The target was the bacterial enamine deaminase RidA.

Target sequence: MDKPEFFLTPGYGEKLRDLLHYSQAVKIGNRVEISGQGGWNDDLEIPTSLEDEIAQAFRNVERTLAAAGAGWEHVVHVNSYHVGGFPPAVNETMSKLYRHYMPDHAPIWTQVGVEALGLPTMHVEIRVTAILA

Starting minibinder sequence: GLKVSGSIKVAIIKARNKELLKRYAEVMARGAKVYTSKSGNKMILVFEDERTGRYSIMYFDFENLTLYYFPNLTKEEAEEVLEELLKRLKRS

Structure prediction before any mutation:
């Protein structure tokens, strides 16, 4: 059995581990799972634009995967969670970023509307499963 | 406990120590309207979400090492929560 290895996203990851006692990524053998990433910066501030928030969440997924030795090219499964419903900009931005970050494959995807997320004014949270070769 | 309507949701987070909780409060305050007690032992942060018209409130109790997080409030709910919390700030 492969021993789990835990990783923190540079910047905000230590703050969240200290406050809430959780990690940003775990690697078990060739599988990487990440905690859901919002569109926050290292100071936990959320962009005012929904498109910018979603783009930042994708960058945070990238940074978190990289901490565990993975990238978007390894992502097979996306779970996304949304506050404020699904106005057209949501899926327009999500699908545009999927094409940008994963031009050579399309992952499986479950999308859910929720009442609230873990930080004030969050509108998106994205967790992924990645498989390393 | 806090005297708010039973339908209002709250997440309660216990901090490991006062310094950690104060550091987190400083980070979060950048995006909020801030209320503090005279003693400095309590802080309320009010966040308005312009895209949804909803509010969130964080109430920090540094004496008891506790964060109360009230997500996704209507304006009316936020007014209720803030009124109760301001009474607690006045008493401290």
């Amino acid at each position: 059995m492969d021993k789990p290895e835990f990783f923190l996203t540079p910047g905000y990851g230590e703050k969240l581990r200290d406050l809430l006692h959780y990690s940003q990524a775990v690697k078990i053998g060739n599988r990487v799972e990440i905690s859901g990433q919002g569109g926050w910066n290292d100071d936990l501030e959320i962009p005012t634009s929904l498109e910018d928030e979603i783009a930042q969440a994708f960058r945070n997924v990238e940074r978190t995967l990289a901490a565990a030795g993975a990238g978007w090219e390894h992502v097979v499964h996306v779970n996304s969670y949304h506050v404020g419903g699904f106005p057209p900009a949501v899926n327009e931005t999500m699908s545009k970023l999927y094409r940008h970050y994963m031009p050579d494959h399309a992952p499986i995807w479950t999308q859910v509307g929720v009442e609230a997320l873990g930080l004030p004014t969050m509108h998106v949270e994205i967790r992924v499963t990645a498989i390393l070769a | 406990g806090l005297k708010v309507s039973g339908s209002i949701k709250v997440a309660i987070i216990k901090a490991r120590n006062k310094e950690l909780l104060k550091r987190y409060a400083e980070v979060m305050a950048r995006g909020a309207k801030v209320y503090t007690s005279k003693s400095g032992n309590k802080m309320i942060l009010v966040f308005e979400d312009e895209r949804t018209g909803r509010y969130s409130i964080m109430y920090f109790d540094f004496e008891n090492l506790t964060l109360y997080y009230f997500p996704n409030l209507t304006k009316e709910e936020a007014e209720e929560v803030l009124e109760e919390l301001l009474k607690r700030l006045k008493r401290s």

Every structure and every change in binding described here was predicted by computation, and none was measured.

The first variant put D49N and Y69F into the starting binder, which served as the baseline. Binder D49, on strand 3, lay against target T121 and hydrogen-bonded to H123. Binder Y69, on strand 5, covered target G118, L119 and P120 and hydrogen-bonded to the L117 backbone. Predicted binding was judged far worse. No reliable bound arrangement emerged. Losing the charge or the hydroxyl may have mattered, but their effects could not be separated.

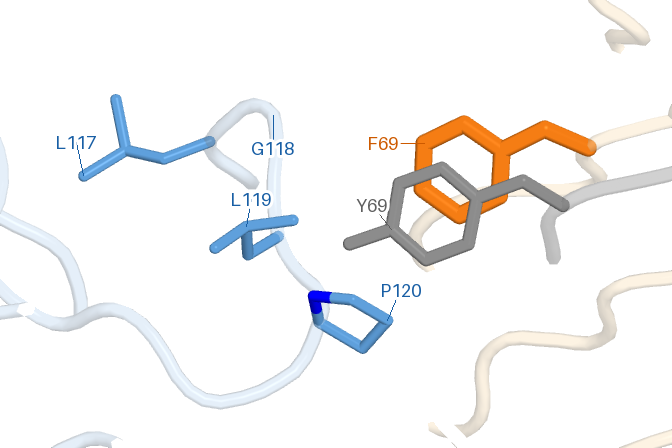
Y69F beside target L117 to P120, with the old side chain gray, the new one orange and the target residues blue. Throughout, dashed lines are the polar contacts of just the one model drawn; the text goes by what most predictions agree on, which may be fewer bonds.

Y69S changed the same tyrosine alone, and predicted binding was diminished. Serine made no lasting contact, and binder P71 lost touch with target A116. The side chain was probably too short to reach the loop that the ring had covered.

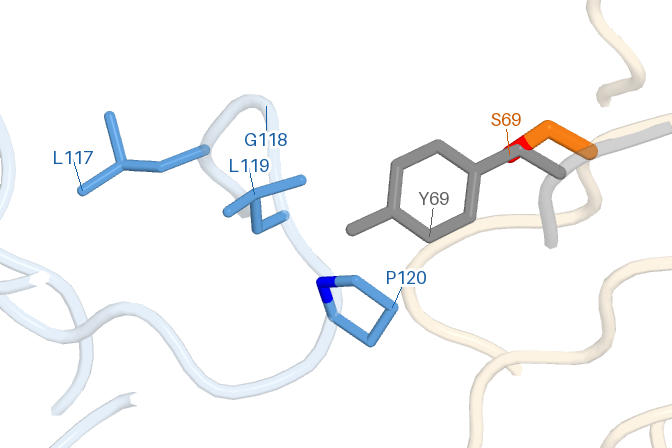
Y69S with target L117, G118, L119 and P120.

R23N and M58Y came together. Binder R23, on helix 1, had no stable partner, while M58, on strand 4, rested on target P120. According to the model, the pair likely diminished binding greatly. The binder could not be placed with confidence. A rigid ring may have crowded the space that flexible methionine filled, although R23N could have contributed.

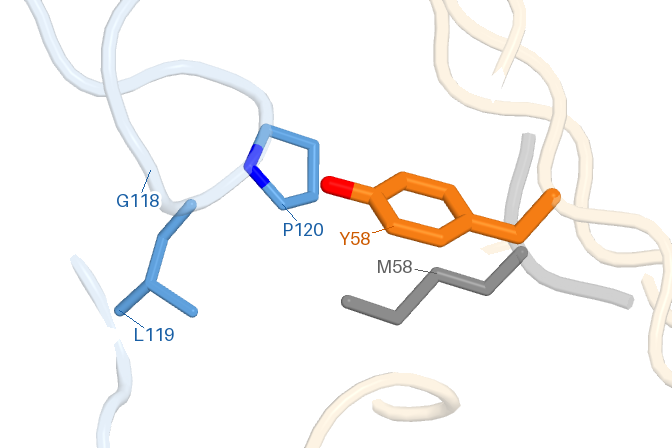
M58Y near target G118, L119 and P120.

R23E and G31K altered helix 1 at positions that made no consistent contact with the target. The predicted effect was stronger binding, and this variant became the baseline. Neither new side chain engaged the target steadily, so the contacts did not explain the gain.

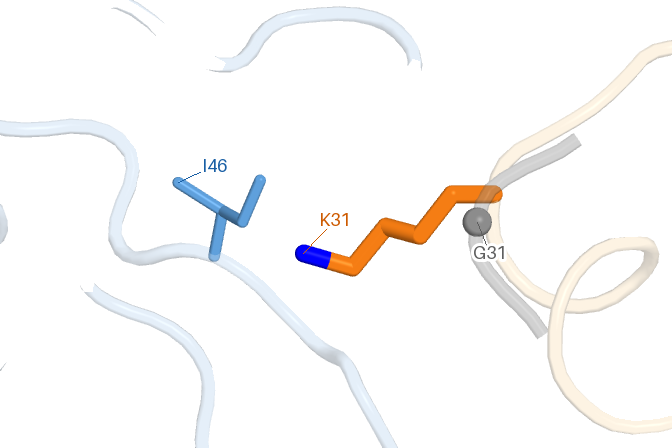
G31K near target I46.

E83K reversed a charge on binder helix 2, where the glutamate had no regular target partner. Computationally, this variant bound comparably to the baseline, and it was not kept. Lysine found no partner either, as suited a position away from the interface.

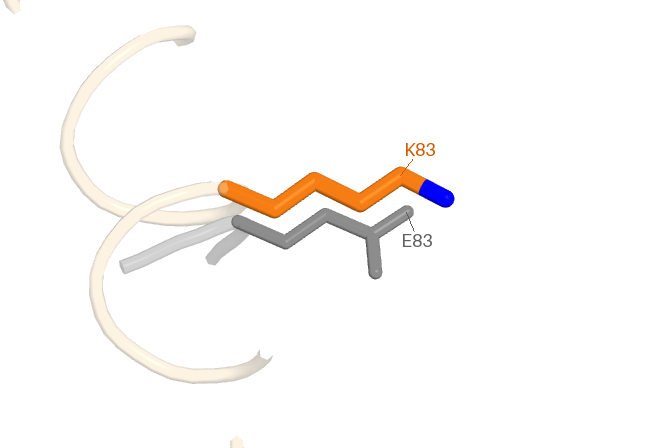
E83K, with no target residue close enough to be drawn.

V27Y enlarged a helix 1 residue that sat against target D43. Its predicted binding was judged far worse than the baseline's. Tyrosine touched target K15, D43 and L44 and hydrogen-bonded to K15, so added contacts were no guarantee of improvement. Fitting a large ring into a site suited to valine may have cost more than those contacts returned.

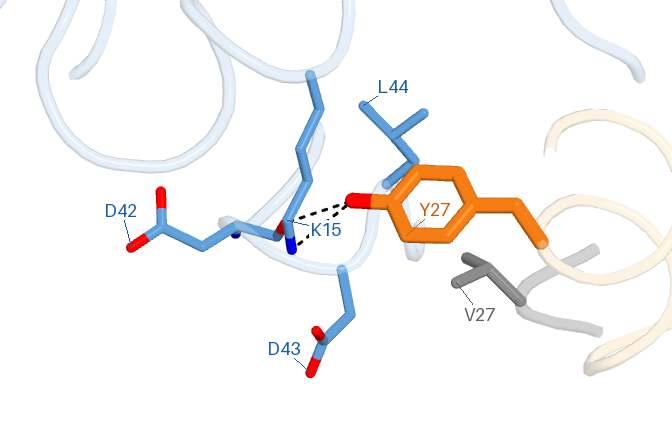
V27Y among target K15, D42, D43 and L44.

The next variant combined A15P and Y24F. Binder A15, in a loop, only grazed target L19, while Y24, on helix 1, lay against target L19 and L44. Modelled binding was enhanced, and both mutations entered the baseline. Proline settled against target L19, and phenylalanine reached L119 as well as L19 and L44. Nonpolar side chains plausibly suited this cluster of leucines, though neither mutation was tested alone.

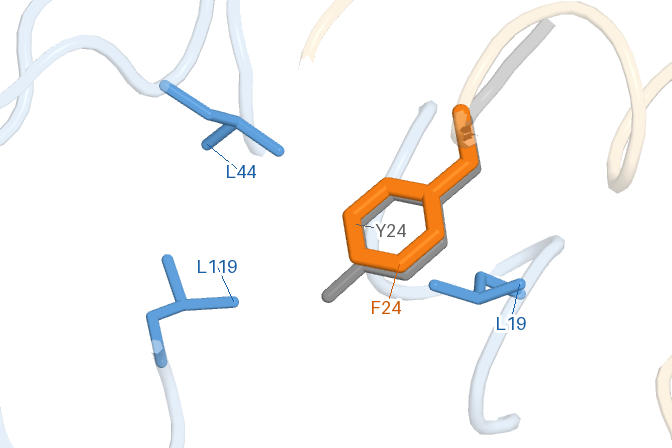
Y24F with target L19, L44 and L119.

P15W and R51F placed aromatic rings in binder loops, where P15 had touched target L19 and R51 had touched target L50 and H123. The model indicated that they likely diminished binding. Tryptophan added target L20 and phenylalanine added target G84, but binder I13, L20 and F24 lost their contacts with target L20, D18 and L44, respectively. The extra bulk may have displaced the neighboring packing.

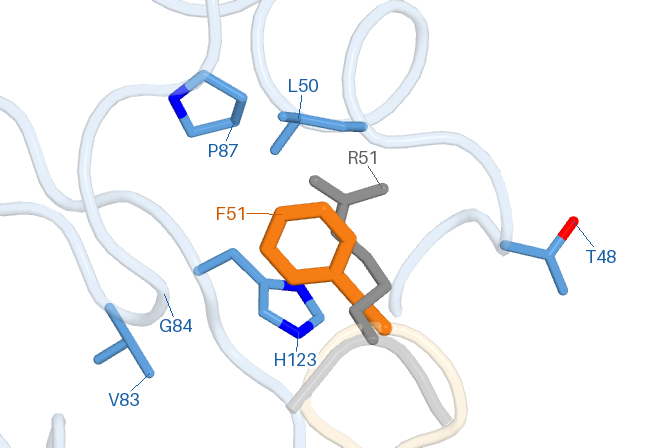
R51F with target T48, L50, V83, G84, P87 and H123.

F47L and P71V changed the strand 3 residue resting on target P120 and the loop residue resting on target A116. Their predicted effect was weaker binding. Leucine still met P120, but valine only brushed A116, and binder Y69 lost its hydrogen bonds to the target backbone at L117 and L119. One or both original residues may have helped to position that tyrosine.

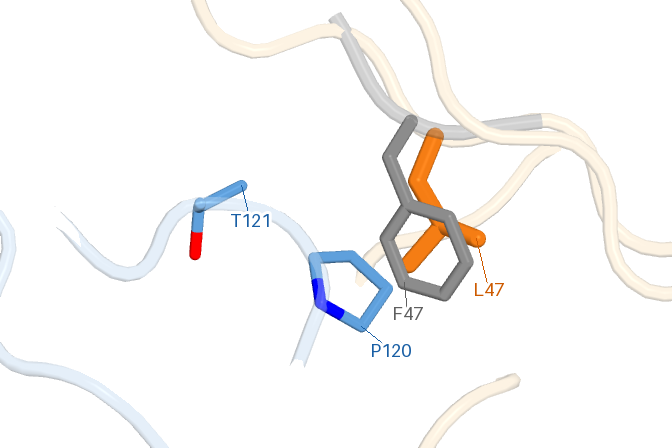
F47L beside target P120 and T121.

F47M was paired with Y69S, replacing rings that both lay on target P120, with the tyrosine also bonded to the nearby backbone. Computationally, this variant bound very unfavorably compared with the baseline. Methionine kept P120, but serine held no contact. Binder R16, L20 and E23 gained interactions with target D18 or K15, while binder R30 lost its salt bridge to target D43 and binder P71 left A116. The gains apparently could not replace the grip on the target loop.

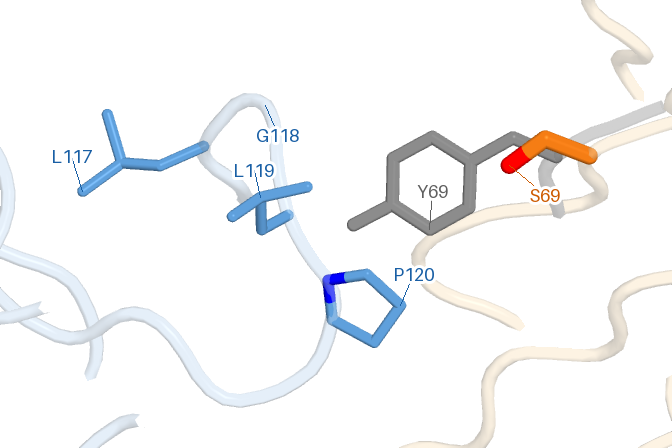
Y69S alongside target residues L117 to P120.

R16N and L20K came next. Binder R16, in a loop, now only skimmed target H21, and binder L20, on helix 1, leaned on target D18 and L19. Predicted binding was judged equivalent, and the baseline stood. Asparagine had no stable partner, while lysine formed a salt bridge with D18 but gave up L19. The ion pair may have roughly repaid the lost nonpolar contact.

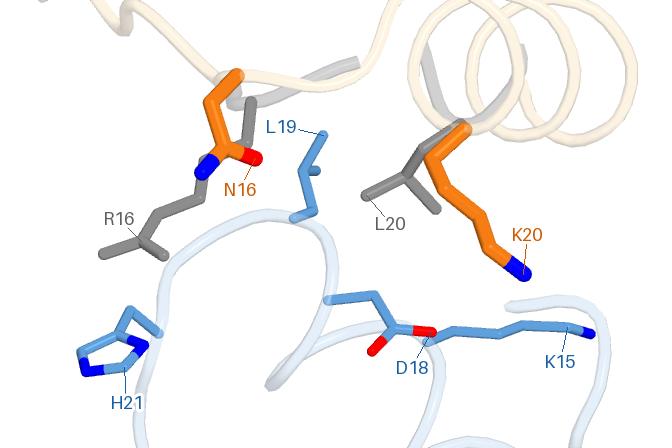
L20K and R16N with target K15, D18, L19 and H21.

F47T and Y69V put small, branched side chains in place of the two rings on target P120. Modelled binding was greatly diminished. Threonine still touched P120, but valine kept none of tyrosine's packing or hydrogen bonds. Binder K9 and N72 also lost their bonds to target E115, and binder P71 left target A116. Branched residues generally suit strands, but these were probably too short to hold the target loop.

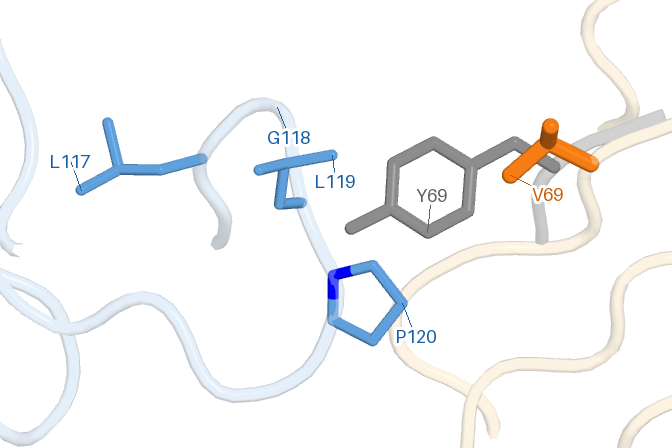
Y69V with target L117, G118, L119 and P120.

M28Q was combined with T66Y. Binder M28, on helix 1, touched target L119 and P120, whereas T66, on strand 5, had no lasting target contact. According to the model, the pair likely had no effect on binding, and it was not adopted. Glutamine hydrogen-bonded to the backbone of target L44, and tyrosine stayed unengaged. Binder V27 gained target E45, while binder R30 lost its salt bridge to target D43.

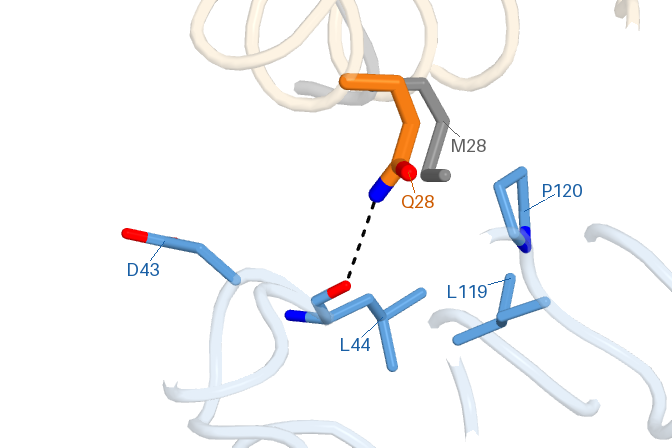
M28Q among target D43, L44, L119 and P120.

M28Q was then made alone, again replacing the methionine that lay on target L119 and P120. The predicted effect was stronger binding, and the mutation joined the baseline. Glutamine again bonded to the target L44 backbone. Binder L20 and V27 gained target K15 and E45, respectively, although the bonds from binder K9 and N72 to target E115 and from binder R30 to target D43 were lost, and binder E23 approached the like-charged D43. Satisfying a backbone group within the interface may have outweighed those costs. The comparison suggested that T66Y had masked the benefit, for reasons the contacts did not show.

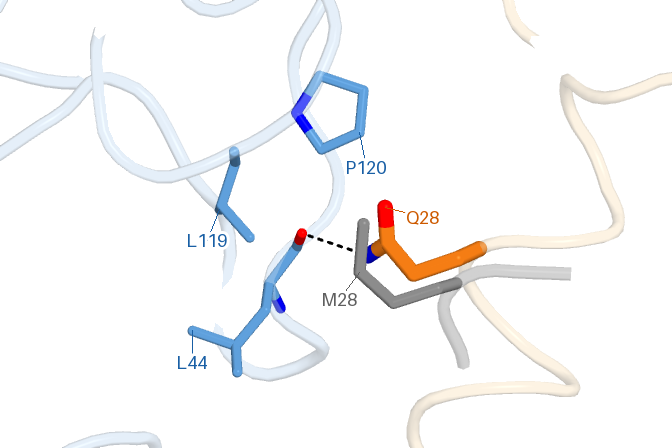
M28Q with target L44, L119 and P120.

R30Y replaced a helix 1 arginine that now formed a salt bridge with target E45. Computationally, this variant bound very unfavorably compared with the baseline. Tyrosine lay against E45 and hydrogen-bonded to the target I46 backbone, but binder L20 and V27 lost their recently gained contacts. A neutral ring was probably a poor substitute for a positive charge beside this acidic loop.

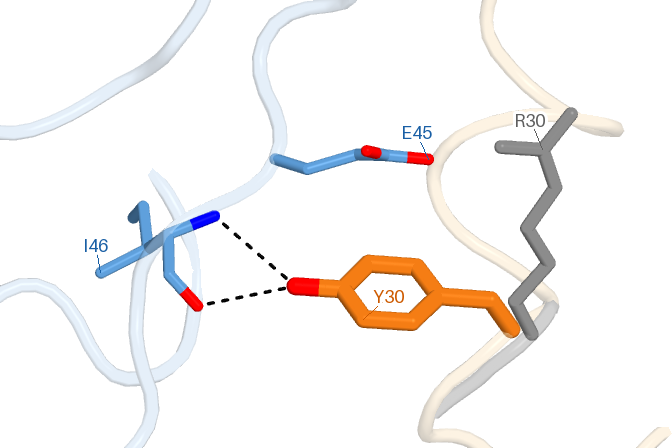
R30Y beside target E45 and I46.

L20Y was paired with D49H. Binder L20 touched target K15, D18 and L19, while binder D49 sat against target T121 and hydrogen-bonded to H123. Predicted binding was judged far worse. Tyrosine kept K15 and D18 but lost L19, and histidine left T121 and H123 for P120. Despite new contacts elsewhere, binder Y69 lost target G118 and its bond to the L119 backbone. Breaking the aspartate's bond to H123 was a plausible cause, though the bulk at position 20 could have shared the blame.

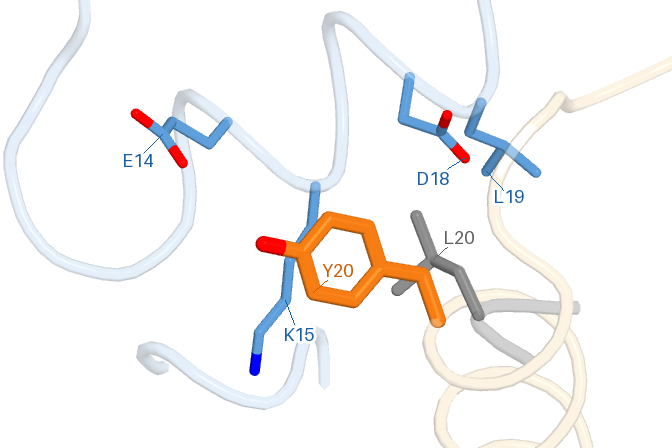
L20Y with target E14, K15, D18 and L19.

E48Y and R51L changed strand 3 and the loop after it. Binder E48 only grazed target T121, while R51 touched target L50 and H123 and hydrogen-bonded to the target T48 backbone. Modelled binding was enhanced, and both mutations were carried into the baseline. Tyrosine still scarcely reached T121, and leucine nestled against target G84 and H123. A compact nonpolar side chain may have fitted there without the cost of burying a charge or the bulk of the earlier phenylalanine, but neither mutation was isolated.

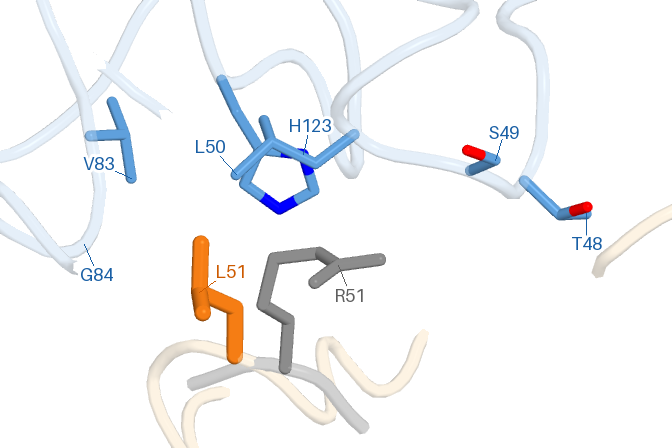
R51L with target T48, S49, L50, V83, G84 and H123.

L20R and K31A both altered helix 1. Binder L20 rested on target K15, D18 and L19, and K31 by now hydrogen-bonded to the target I46 backbone. The model indicated that binding was likely unchanged, so the baseline stood. Arginine kept leucine's partners and added a salt bridge with D18, whereas alanine made no lasting contact. The gain at one position may have balanced the loss at the other.

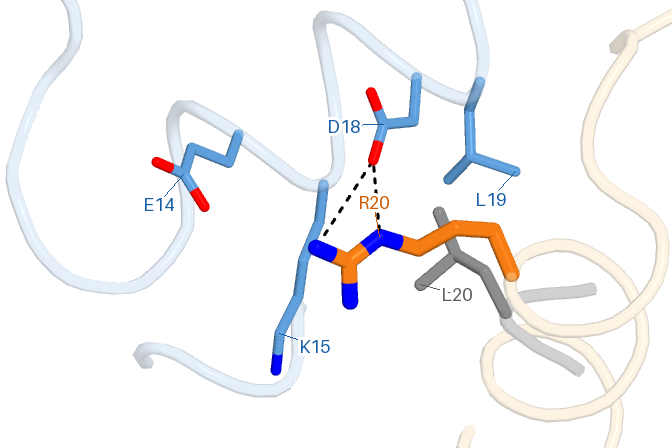
L20R with target E14, K15, D18 and L19.

F47Y and P71A revisited the binder residues lying on target P120 and A116, respectively. Computationally, the variant bound comparably to the baseline, and it was not kept. Tyrosine held P120 and added T121, alanine only brushed A116, and binder S56 gained contact with P120. Keeping a ring at position 47 may have preserved the local fit.

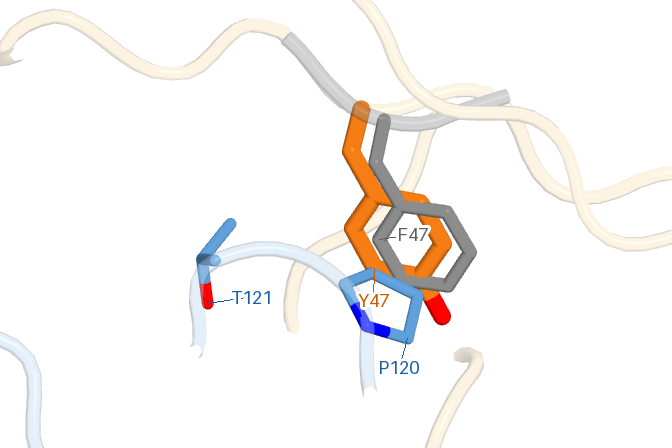
F47Y beside target P120 and T121.

The best design overall carried A15P, R23E, Y24F, M28Q, G31K, E48Y and R51L. Its predicted binding was far better than the starting binder's, and its interface was modelled with confidence.

Final minibinder sequence: GLKVSGSIKVAIIKPRNKELLKEFAEVQARKAKVYTSKSGNKMILVFYDELTGRYSIMYFDFENLTLYYFPNLTKEEAEEVLEELLKRLKRS

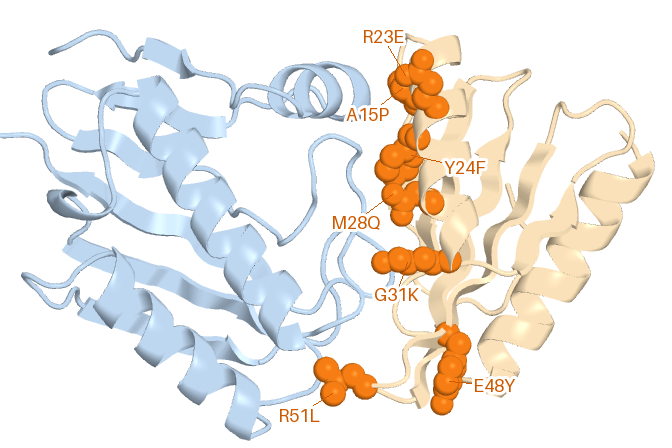
The whole final complex, with the target pale blue, the binder pale orange and the side chains that differ from the start as orange spheres.

The predictions favored a binder that gripped the target loop from A116 to H123. Binder Y69 supplied a ring and backbone hydrogen bonds, supported by an aromatic residue at 47 and methionine at 58 on target P120, and by aspartate at 49 and leucine at 51 against target H123. Around target L19, they favored the nonpolar P15 and F24, with F24 also reaching target L44 and L119. Along target D43 to I46, they favored a small valine at 27, glutamine at 28 and lysine at 31 for backbone hydrogen bonds, and a positive charge at 30. Binder position 20 tolerated leucine or a long basic side chain beside target D18.

The predictions disfavored every variant that replaced binder Y69 or D49, removed the ring at 47, or placed a large aromatic residue at 15, 20, 27, 30, 51 or 58. Many of these preferences rested on paired mutations, so the firmest were those tested singly: keeping Y69, avoiding tyrosine at 27 and 30, and choosing glutamine over methionine at 28.